Editing an antibody Fv against a DUF192 domain-containing protein

The target is a DUF192 domain-containing protein from Enterobacterales, possibly a single domain of it.

Target sequence (residues cited without a prefix): MKKTLLSLTLLATTCQASAQPCTVIFENGQLITLPAAVTQADQVKGLSGDNHNTGLILAWNTAEPRAVWMKNTPNPLTAAFISANGVIQSVQDMQPNSDTAHSSLHPTIAIIEMRTEKFKQFKLSKGDKVISSQCFPLK

Starting Fv (heavy chain H: and light chain L:, each numbered sequentially): VH: QVHLQQSGAELMKPGASVKISCKATGYKLADHLMEWVKQRPGHGLEWLGEILPALGYTHYNEKFKGKATFTTDTSSNTAYMQLSSLTSEDSAVYYCSRIDGSTGTDYWGQGTSVTVSS VL: DIVMTQATPSIPVTPGESVSISCRSNKSLEDSDGDIYLYWFLQRPGQSPRLLIFRNSNRASGVPDRFSGSGSGTAFTLRISRVEAADVGIYFCLQDLNFTETFGAGTKLELK

Computed backbone of the complex, before any changes:
């Protein structure tokens, strides 16, 4: 009886878990693991209203023009825009709570968002290349 | 200088449709969130919804889904709101606005009066 | 759905008085870090609305320091010290926690 109740509690907890984690590996050896946002609803929400998360990966199956915003997002974030071949096409610093869109320069398959100070620790810049990803395809 | 210029007053018959314009100057409309607001006499302000073209984002107040439709023309830097199947309850002043919650800066159009006569 | 209530529809004032305008929500407007998505607007007679207070307690550009916003959770107050004749109009609160925005019904400030 107690084992059955504990199992049901664990199943309920896993049903309420955050977005599936995604590990991205760069050619320079850096490894980033963050929750993935793969639905439009999760992508629009981003990190708004939840300042405890250190980052998010917005991911798609196809490269298209993309944008992100900072509505109700009180911490400075940096967005790395990733092309279908895995190359970081641009890195953009984003101001808290701005209503301004930050747009890709080229078709984009994924966007890595994180706290600006945290992003600096990975020493990533335009031209760096993703060689492996769990949540978006690479060409 | 940022400015939002709305189209002029409209006198409409029930069942018709009307399209209100909001021309932005001083900034690129496609890159910023725009709000639409309704004000009937004695009813205060009602939020109709918002659009950000660069995100492909449009969100309507549930009450006005199917009534209001937001579009933009980035080449003319102009936003539009269309009201369909007009009734007397659609008689109001309609505003476009841009409100930046980061800087506390807001811009409002002068309002467009729509009157639906029976 | 978040419902905003301004229980007092009208407040008569004499210039020089201080006044408080209340706004309540049926759900907390705070995020997990304590940021509050509550806004105050003034609409003067014959004019478009104008932002006074953004994110609960921050004055918009050009708003005098005699206007202040405060509150937490579900209860919020706009305080106007030393009311002037130019302060007459309708005061609206607005919430924007979940991208579905809701105005209060408004509180009219009018001279006695």
């Amino acid at each position: 009886m107690k084992k059955t109740l504990l199992s049901l509690t664990l199943l309920a907890t896993t049903c309420q878990a955050s977005a599936q984690p995604c590990t991205v590996i760069f050619e320079n050896g850096q490894l980033i693991t963050l929750p993935a946002a793969v639905t439009q609803a999760d992508q629009v929400k981003g990190l708004s209203g939840d300042n405890h998360n250190t980052g998010l990966i917005l991911a798609w199956n196809t490269a298209e023009p993309r944008a992100v915003w900072m509505k109700n997002t009180p911490n400075p974030l940096t967005a790395a825009f990733i092309s279908a071949n895995g190359v970081i096409q641009s890195v953009q610093d984003m101001q808290p709570n701005s209503d301004t869109a930050h747009s890709s320069l080229h078709p984009t398959i994924a966007i890595i968002e994180m706290r600006t100070e945290k992003f600096k620790q990975f020493k990533l810049s335009k031209g760096d290349k993703v060689i492996s990803s769990q949540c978006f395809p690479l060409k | 200088q940022v400015h939002l210029q709305q189209s002029g007053a409209e006198l409409m018959k029930p069942g018709a449709s009307v399209k209100i314009s909001c021309k932005a100057t001083g900034y690129k409309l496609a890159d910023h969130l725009m709000e639409w607001v309704k004000q009937r006499p004695g009813h205060g302000l009602e939020w109709l919804g918002e659009i950000l073209p660069a995100l492909g984002y449009t969100h309507y107040n549930e009450k006005f889904k199917g009534k209001a439709t937001f579009t933009t023309d980035t080449s003319s830097n102009t936003a539009y709101m269309q009201l369909s199947s007009l009734t007397s309850e659609d008689s109001a002043v309609y505003y476009c606005s841009r409100i930046d919650g980061s800087t506390g800066t807001d811009y409002w159009g002068q309002g467009t009066s729509v009157t639906v006569s029976s | 759905d978040i419902v905003m209530t301004q229980a007092t529809p009208s407040i008569p004032v004499t210039p020089g008085e201080s006044v408080s305008i209340s706004c309540r929500s049926n759900k907390s407007l705070e995020d997990s870090d304590g940021d509050i998505y509550l806004y105050w607007f003034l609409q003067r007679p014959g004019q478009s609305p104008r932002l006074l207070i953004f994110r609960n307690s921050n004055r918009a550009s050009g708003v005098p320091d005699r206007f202040s916003g405060s509150g937490s959770g579900t209860a919020f107050t706009l305080r106007i010290s030393r009311v002037e004749a130019a302060d007459v109009g309708i005061y609206f609160c607005l919430q924007d926690l979940n991208f579905t925005e809701t105005f209060g019904a408004g509180t009219k400030l009018e001279l006695k």

All structures and outcomes here are model predictions, and none has been checked by experiment.

H:p.Ser102His is predicted to be tolerated, with little net change. In CDR-H3, H:Ser102 lies against target Asn97 and Ser98 and forms a backbone-to-backbone hydrogen bond with Asn97. Histidine keeps that bond, reaches Gln95 and Pro96, and hydrogen bonds to the Pro96 backbone. The added contacts bring no clear benefit, perhaps because the main-chain pairing matters more than the side chain. The starting design remains the reference.

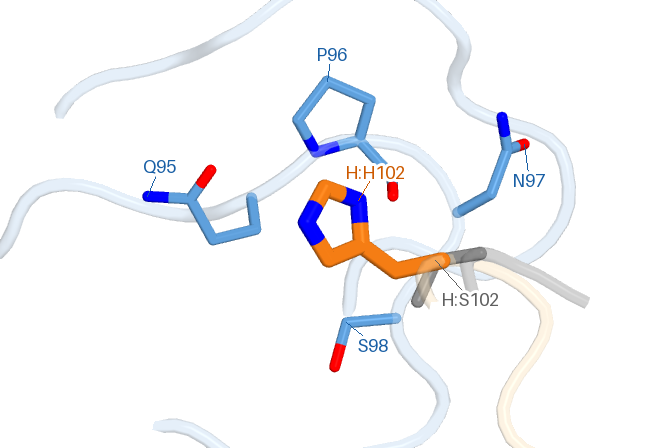
H:p.Ser102His beside target Gln95, Pro96, Asn97 and Ser98, with the old side chain in gray, the new one in orange and target residues in blue. The close-ups each come from a single predicted structure, whose polar contacts are dashed; the text counts only contacts that most of the models share.

H:p.Gly56Arg is predicted to be advantageous. The CDR-H2 glycine only grazes target Gln40. Arginine forms a salt bridge with Glu64 and a hydrogen bond to the Pro65 backbone, while its own backbone bonds to Gln40. It also comes near the like-charged Arg66, but reaching an acidic partner from a nearly unused position apparently outweighs that repulsion. This variant becomes the reference.

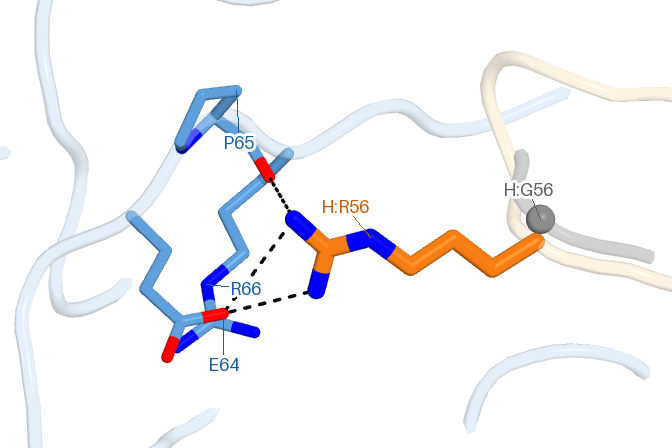
H:p.Gly56Arg with target Glu64, Pro65 and Arg66.

Next door, H:p.Leu55Met is predicted to be advantageous. The leucine rests against target Ala67, Val68, Trp69 and Ala101, and methionine keeps all of these except Ala101. An unbranched, flexible side chain may settle more comfortably on this hydrophobic patch, although the contacts alone do not explain the gain. The methionine is carried forward.

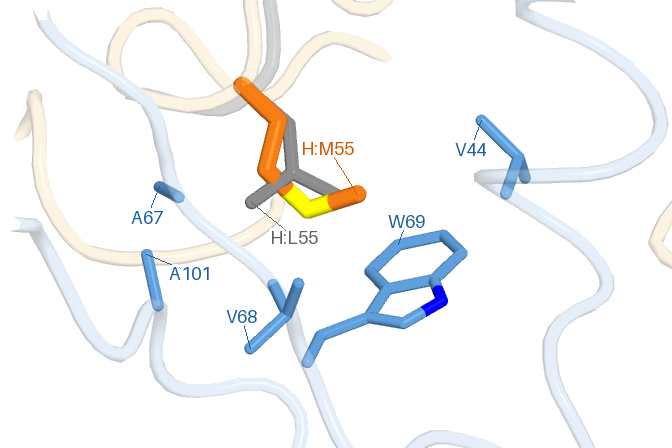
H:p.Leu55Met with target Val44, Ala67, Val68, Trp69 and Ala101.

Together, L:p.Asp33Asn + L:p.Leu97Arg are predicted to be advantageous. In CDR-L1, L:Asp33 hydrogen bonds to target Asn51 and touches Pro74, whereas the asparagine bonds to the Gly49 backbone. In CDR-L3, position 97 trades a backbone hydrogen bond to Asn72 for an arginine salt bridge with Asp50. L:Ser32 also shifts its hydrogen bonding from Gly49 to Asp50, and L:Asp31 ends up near that same acid.

Removing a negative charge and adding a positive one plausibly suits the surface around Asp50, but neither edit is tested alone, so the credit belongs to the pair. Both join the reference.

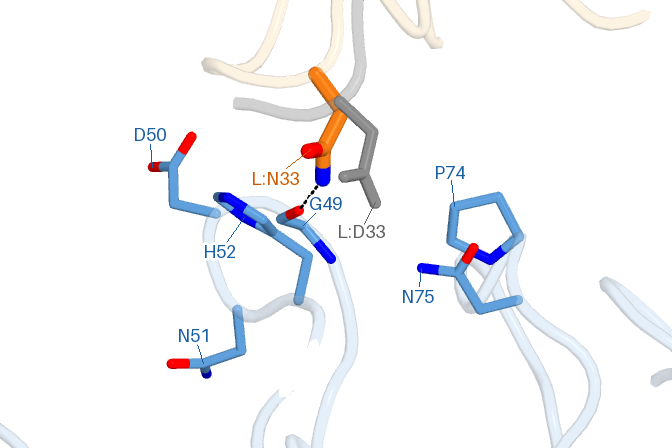
L:p.Asp33Asn with the target stretch from Gly49 to His52, plus Pro74 and Asn75.

For H:p.Thr105Leu, the prediction is that it is tolerated and makes little difference. Neither threonine nor leucine at this CDR-H3 position has a lasting contact with the target, so the extra hydrophobic bulk seems to have nothing to engage. The reference keeps threonine.

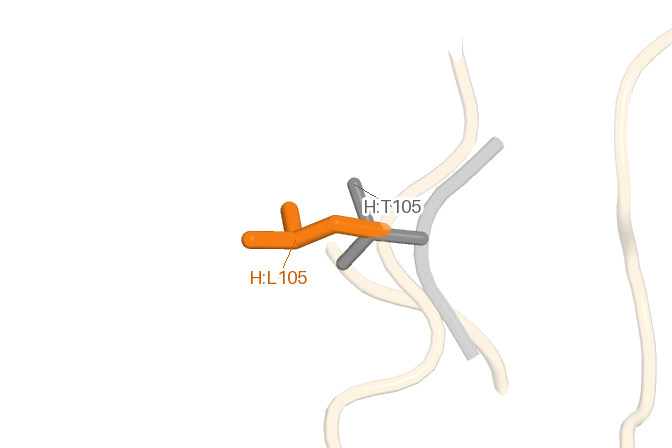
H:p.Thr105Leu, with no target residue near enough to draw.

H:p.Ile99His + L:p.Glu101Tyr is predicted to be severely damaging. Heavy-chain position 99 only brushes target Asp99 with either side chain. In CDR-L3, however, L:Glu101 forms a salt bridge with target Lys71, which tyrosine hardly reaches, and the bridge from H:Glu50 to the same lysine disappears too. Stripping acidic partners from Lys71 is the likeliest cause, though the histidine could also disturb CDR-H3. Neither edit is kept.

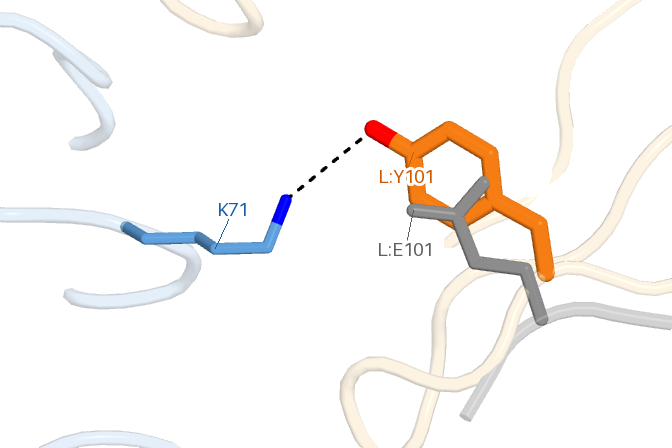
L:p.Glu101Tyr beside target Lys71.

H:p.Tyr57Thr is predicted to be strongly damaging. The CDR-H2 tyrosine lies against target Val44 and Trp69. With threonine, the complex has no reliable modelled arrangement, so new contacts cannot be read. A short, branched side chain presumably cannot cover the hydrophobic surface that the ring spans. Tyrosine stays.

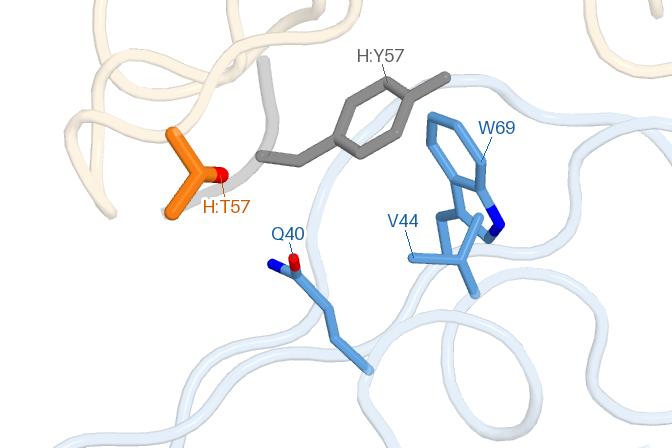
H:p.Tyr57Thr superimposed on the reference pose, with target Gln40, Val44 and Trp69.

In CDR-H1, H:p.Ala30Lys is predicted to be tolerated, leaving the design about level with the reference. Neither alanine nor lysine engages the target consistently, so the added positive charge appears to find no partner. The edit is not carried forward.

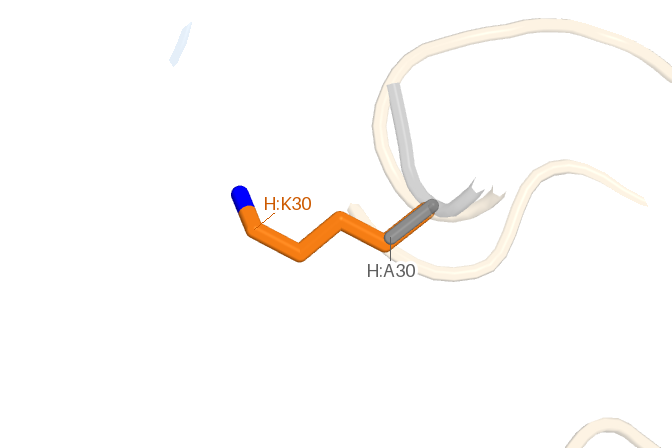
H:p.Ala30Lys, with no target residue within drawing range.

The prediction for L:p.Tyr37Arg is that it is severely damaging. This CDR-L1 tyrosine sits against target Asn72, and the arginine variant cannot be placed on the target with any certainty. The ring may provide a firm surface that a flexible, charged side chain cannot replace, and a positive charge may also be unwelcome in the region of target Lys71. The reference is unchanged.

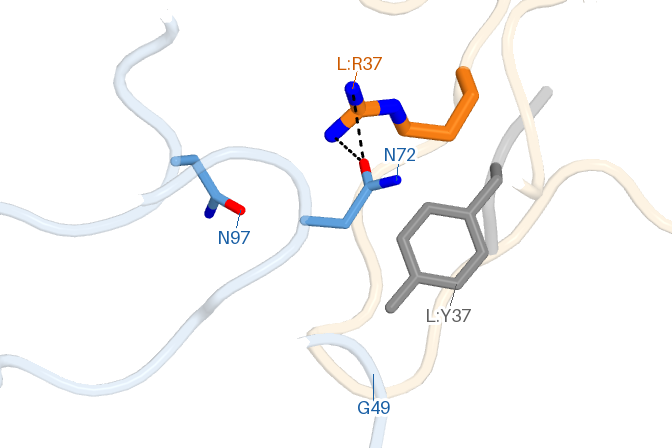
L:p.Tyr37Arg with target Gly49, Asn72 and Asn97.

H:p.Ser102His + L:p.Glu30Val is predicted to be damaging. The histidine again adds contacts with target Gln95 and Pro96 while preserving the backbone bond to Asn97. Light-chain position 30 has no persistent target contact as glutamate or valine, but nearby L:Ser32 loses a hydrogen bond to Asp50.

Since the histidine was neutral alone, an indirect effect of valine on CDR-L1 is a reasonable suspect. That earlier test used the starting design, however, so it does not settle the matter. Both edits are dropped.

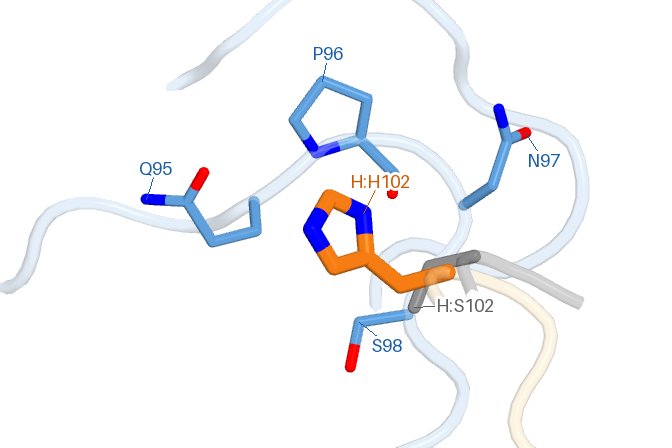
H:p.Ser102His with target Gln95, Pro96, Asn97 and Ser98.

As a pair, H:p.Lys28Thr + L:p.Asn58Asp are predicted to be damaging. Neither position, in CDR-H1 and CDR-L2 respectively, holds a contact with the target before or after. Elsewhere, L:Ser32 loses a hydrogen bond to target Asp50 and now touches His52, while L:Asn33 loses its bond to the Gly49 backbone. Both edits make the Fv more negative, which might matter near an acidic target residue, but the contacts do not show how the effect arises. The reference stands.

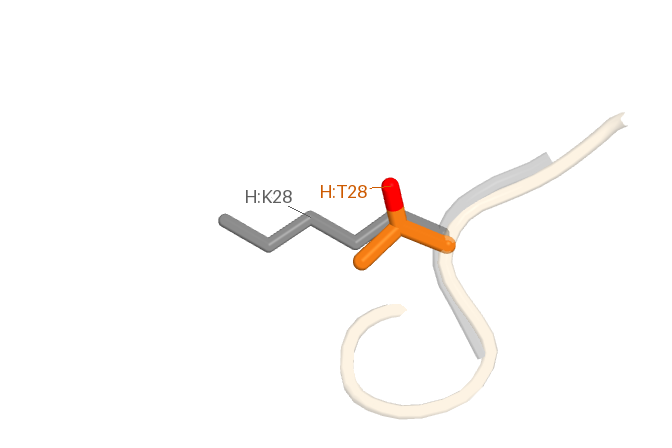
H:p.Lys28Thr, with no target residue close enough to show.

H:p.Leu52Asp is predicted to be highly damaging. The CDR-H2 leucine nestles against target Trp69 and Ala101, and the aspartate variant yields no trustworthy binding geometry. The edit probably sacrifices hydrophobic contact and forces a charge into a nonpolar spot, with target Asp99 nearby as a possible source of repulsion. Leucine is retained.

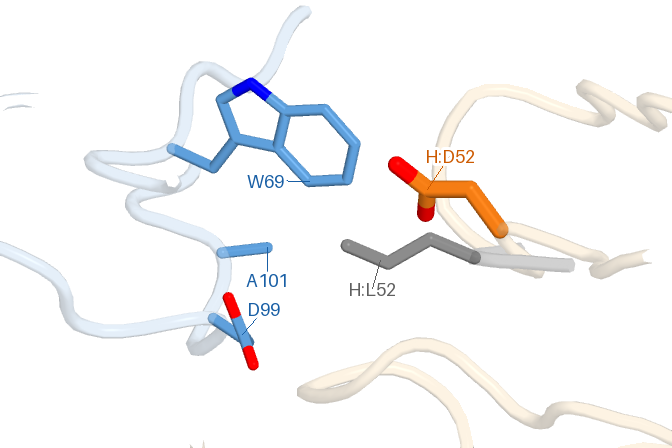
H:p.Leu52Asp overlaid on the reference pose, with target Trp69, Asp99 and Ala101.

In CDR-L3, L:p.Asp96Met + L:p.Phe99Trp is predicted to be severely damaging. L:Asp96 forms a salt bridge with target Lys71 and a backbone hydrogen bond to Asn72, while methionine merely skims Asn72. Tryptophan keeps the phenylalanine's contacts with Val44, Trp69 and Lys71 but exchanges Asn72 for Lys45. Farther away, H:Arg56 loses its bond to Pro65 and H:Ser102 its bond to Asn97. Another lost partner for Lys71 is a plausible cause, but the larger ring may also shift the interface, and the effects cannot be separated. Neither edit is adopted.

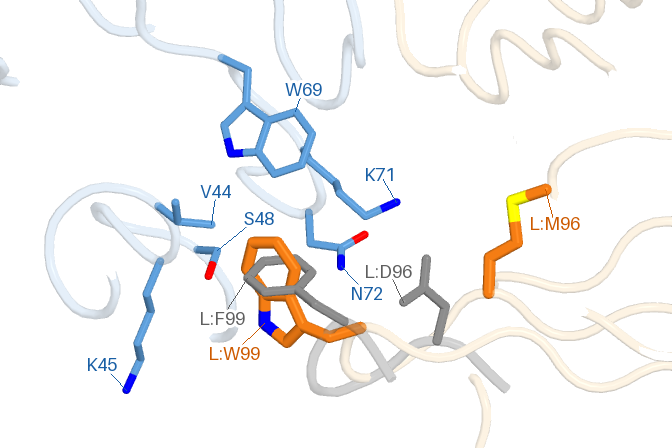
L:p.Asp96Met + L:p.Phe99Trp with target Val44, Lys45, Ser48, Trp69, Lys71 and Asn72.

H:p.Gly101Val is predicted to be tolerated, with essentially no overall change. The CDR-H3 glycine lightly touches target Asn97 and Asp99, and valine only Asn97. H:His32 moves its hydrogen bonding from Thr100 to Asp99 and H:Arg98 gains a salt bridge with Asp99, while H:Leu33 loses contact with Asp99 and H:Ser102 loses its backbone bond to Asn97. These changes seem to cancel, and the reference keeps glycine.

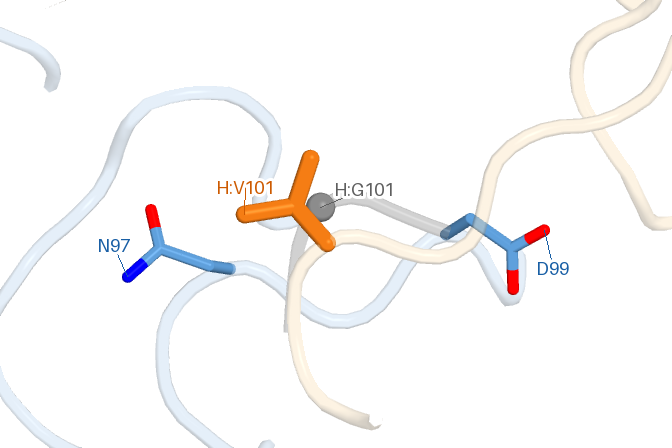
H:p.Gly101Val with target Asn97 and Asp99.

The best design overall carries H:p.Leu55Met + H:p.Gly56Arg + L:p.Asp33Asn + L:p.Leu97Arg. It is predicted to be far better than the start, and its interface is modelled with confidence.

Final Fv: VH: QVHLQQSGAELMKPGASVKISCKATGYKLADHLMEWVKQRPGHGLEWLGEILPAMRYTHYNEKFKGKATFTTDTSSNTAYMQLSSLTSEDSAVYYCSRIDGSTGTDYWGQGTSVTVSS VL: DIVMTQATPSIPVTPGESVSISCRSNKSLEDSNGDIYLYWFLQRPGQSPRLLIFRNSNRASGVPDRFSGSGSGTAFTLRISRVEAADVGIYFCLQDRNFTETFGAGTKLELK

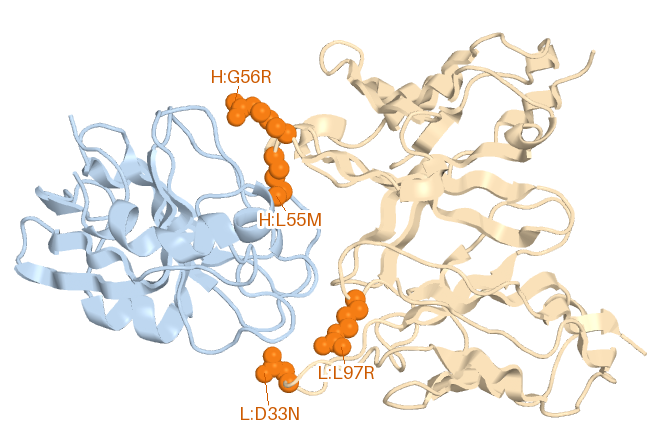
The whole final complex, with the target in pale blue, the Fv in pale orange and side chains that differ from the start as orange spheres.

For this target, the predictions favor hydrophobic cover around Trp69 and Val44, supplied by H:Leu52, the ring of H:Tyr57, the flexible H:Met55 and L:Phe99. They also favor keeping the acids H:Glu50, L:Asp96 and L:Glu101 around target Lys71, and the aromatic L:Tyr37 against Asn72. The predicted gains in polar contacts come from H:Arg56 reaching Glu64, and from L:Arg97 with neutral L:Asn33 around Gly49 and Asp50.

They argue against a charge in place of H:Leu52 or L:Tyr37, a small residue in place of H:Tyr57, and combinations that remove an acid from Lys71. Extra bulk at heavy-chain positions 30, 101, 102 and 105 brings no predicted benefit. Even positions away from the interface deserve care, since the damaging pairs that include them also loosen the modelled hydrogen bonding between CDR-L1 and target Asp50.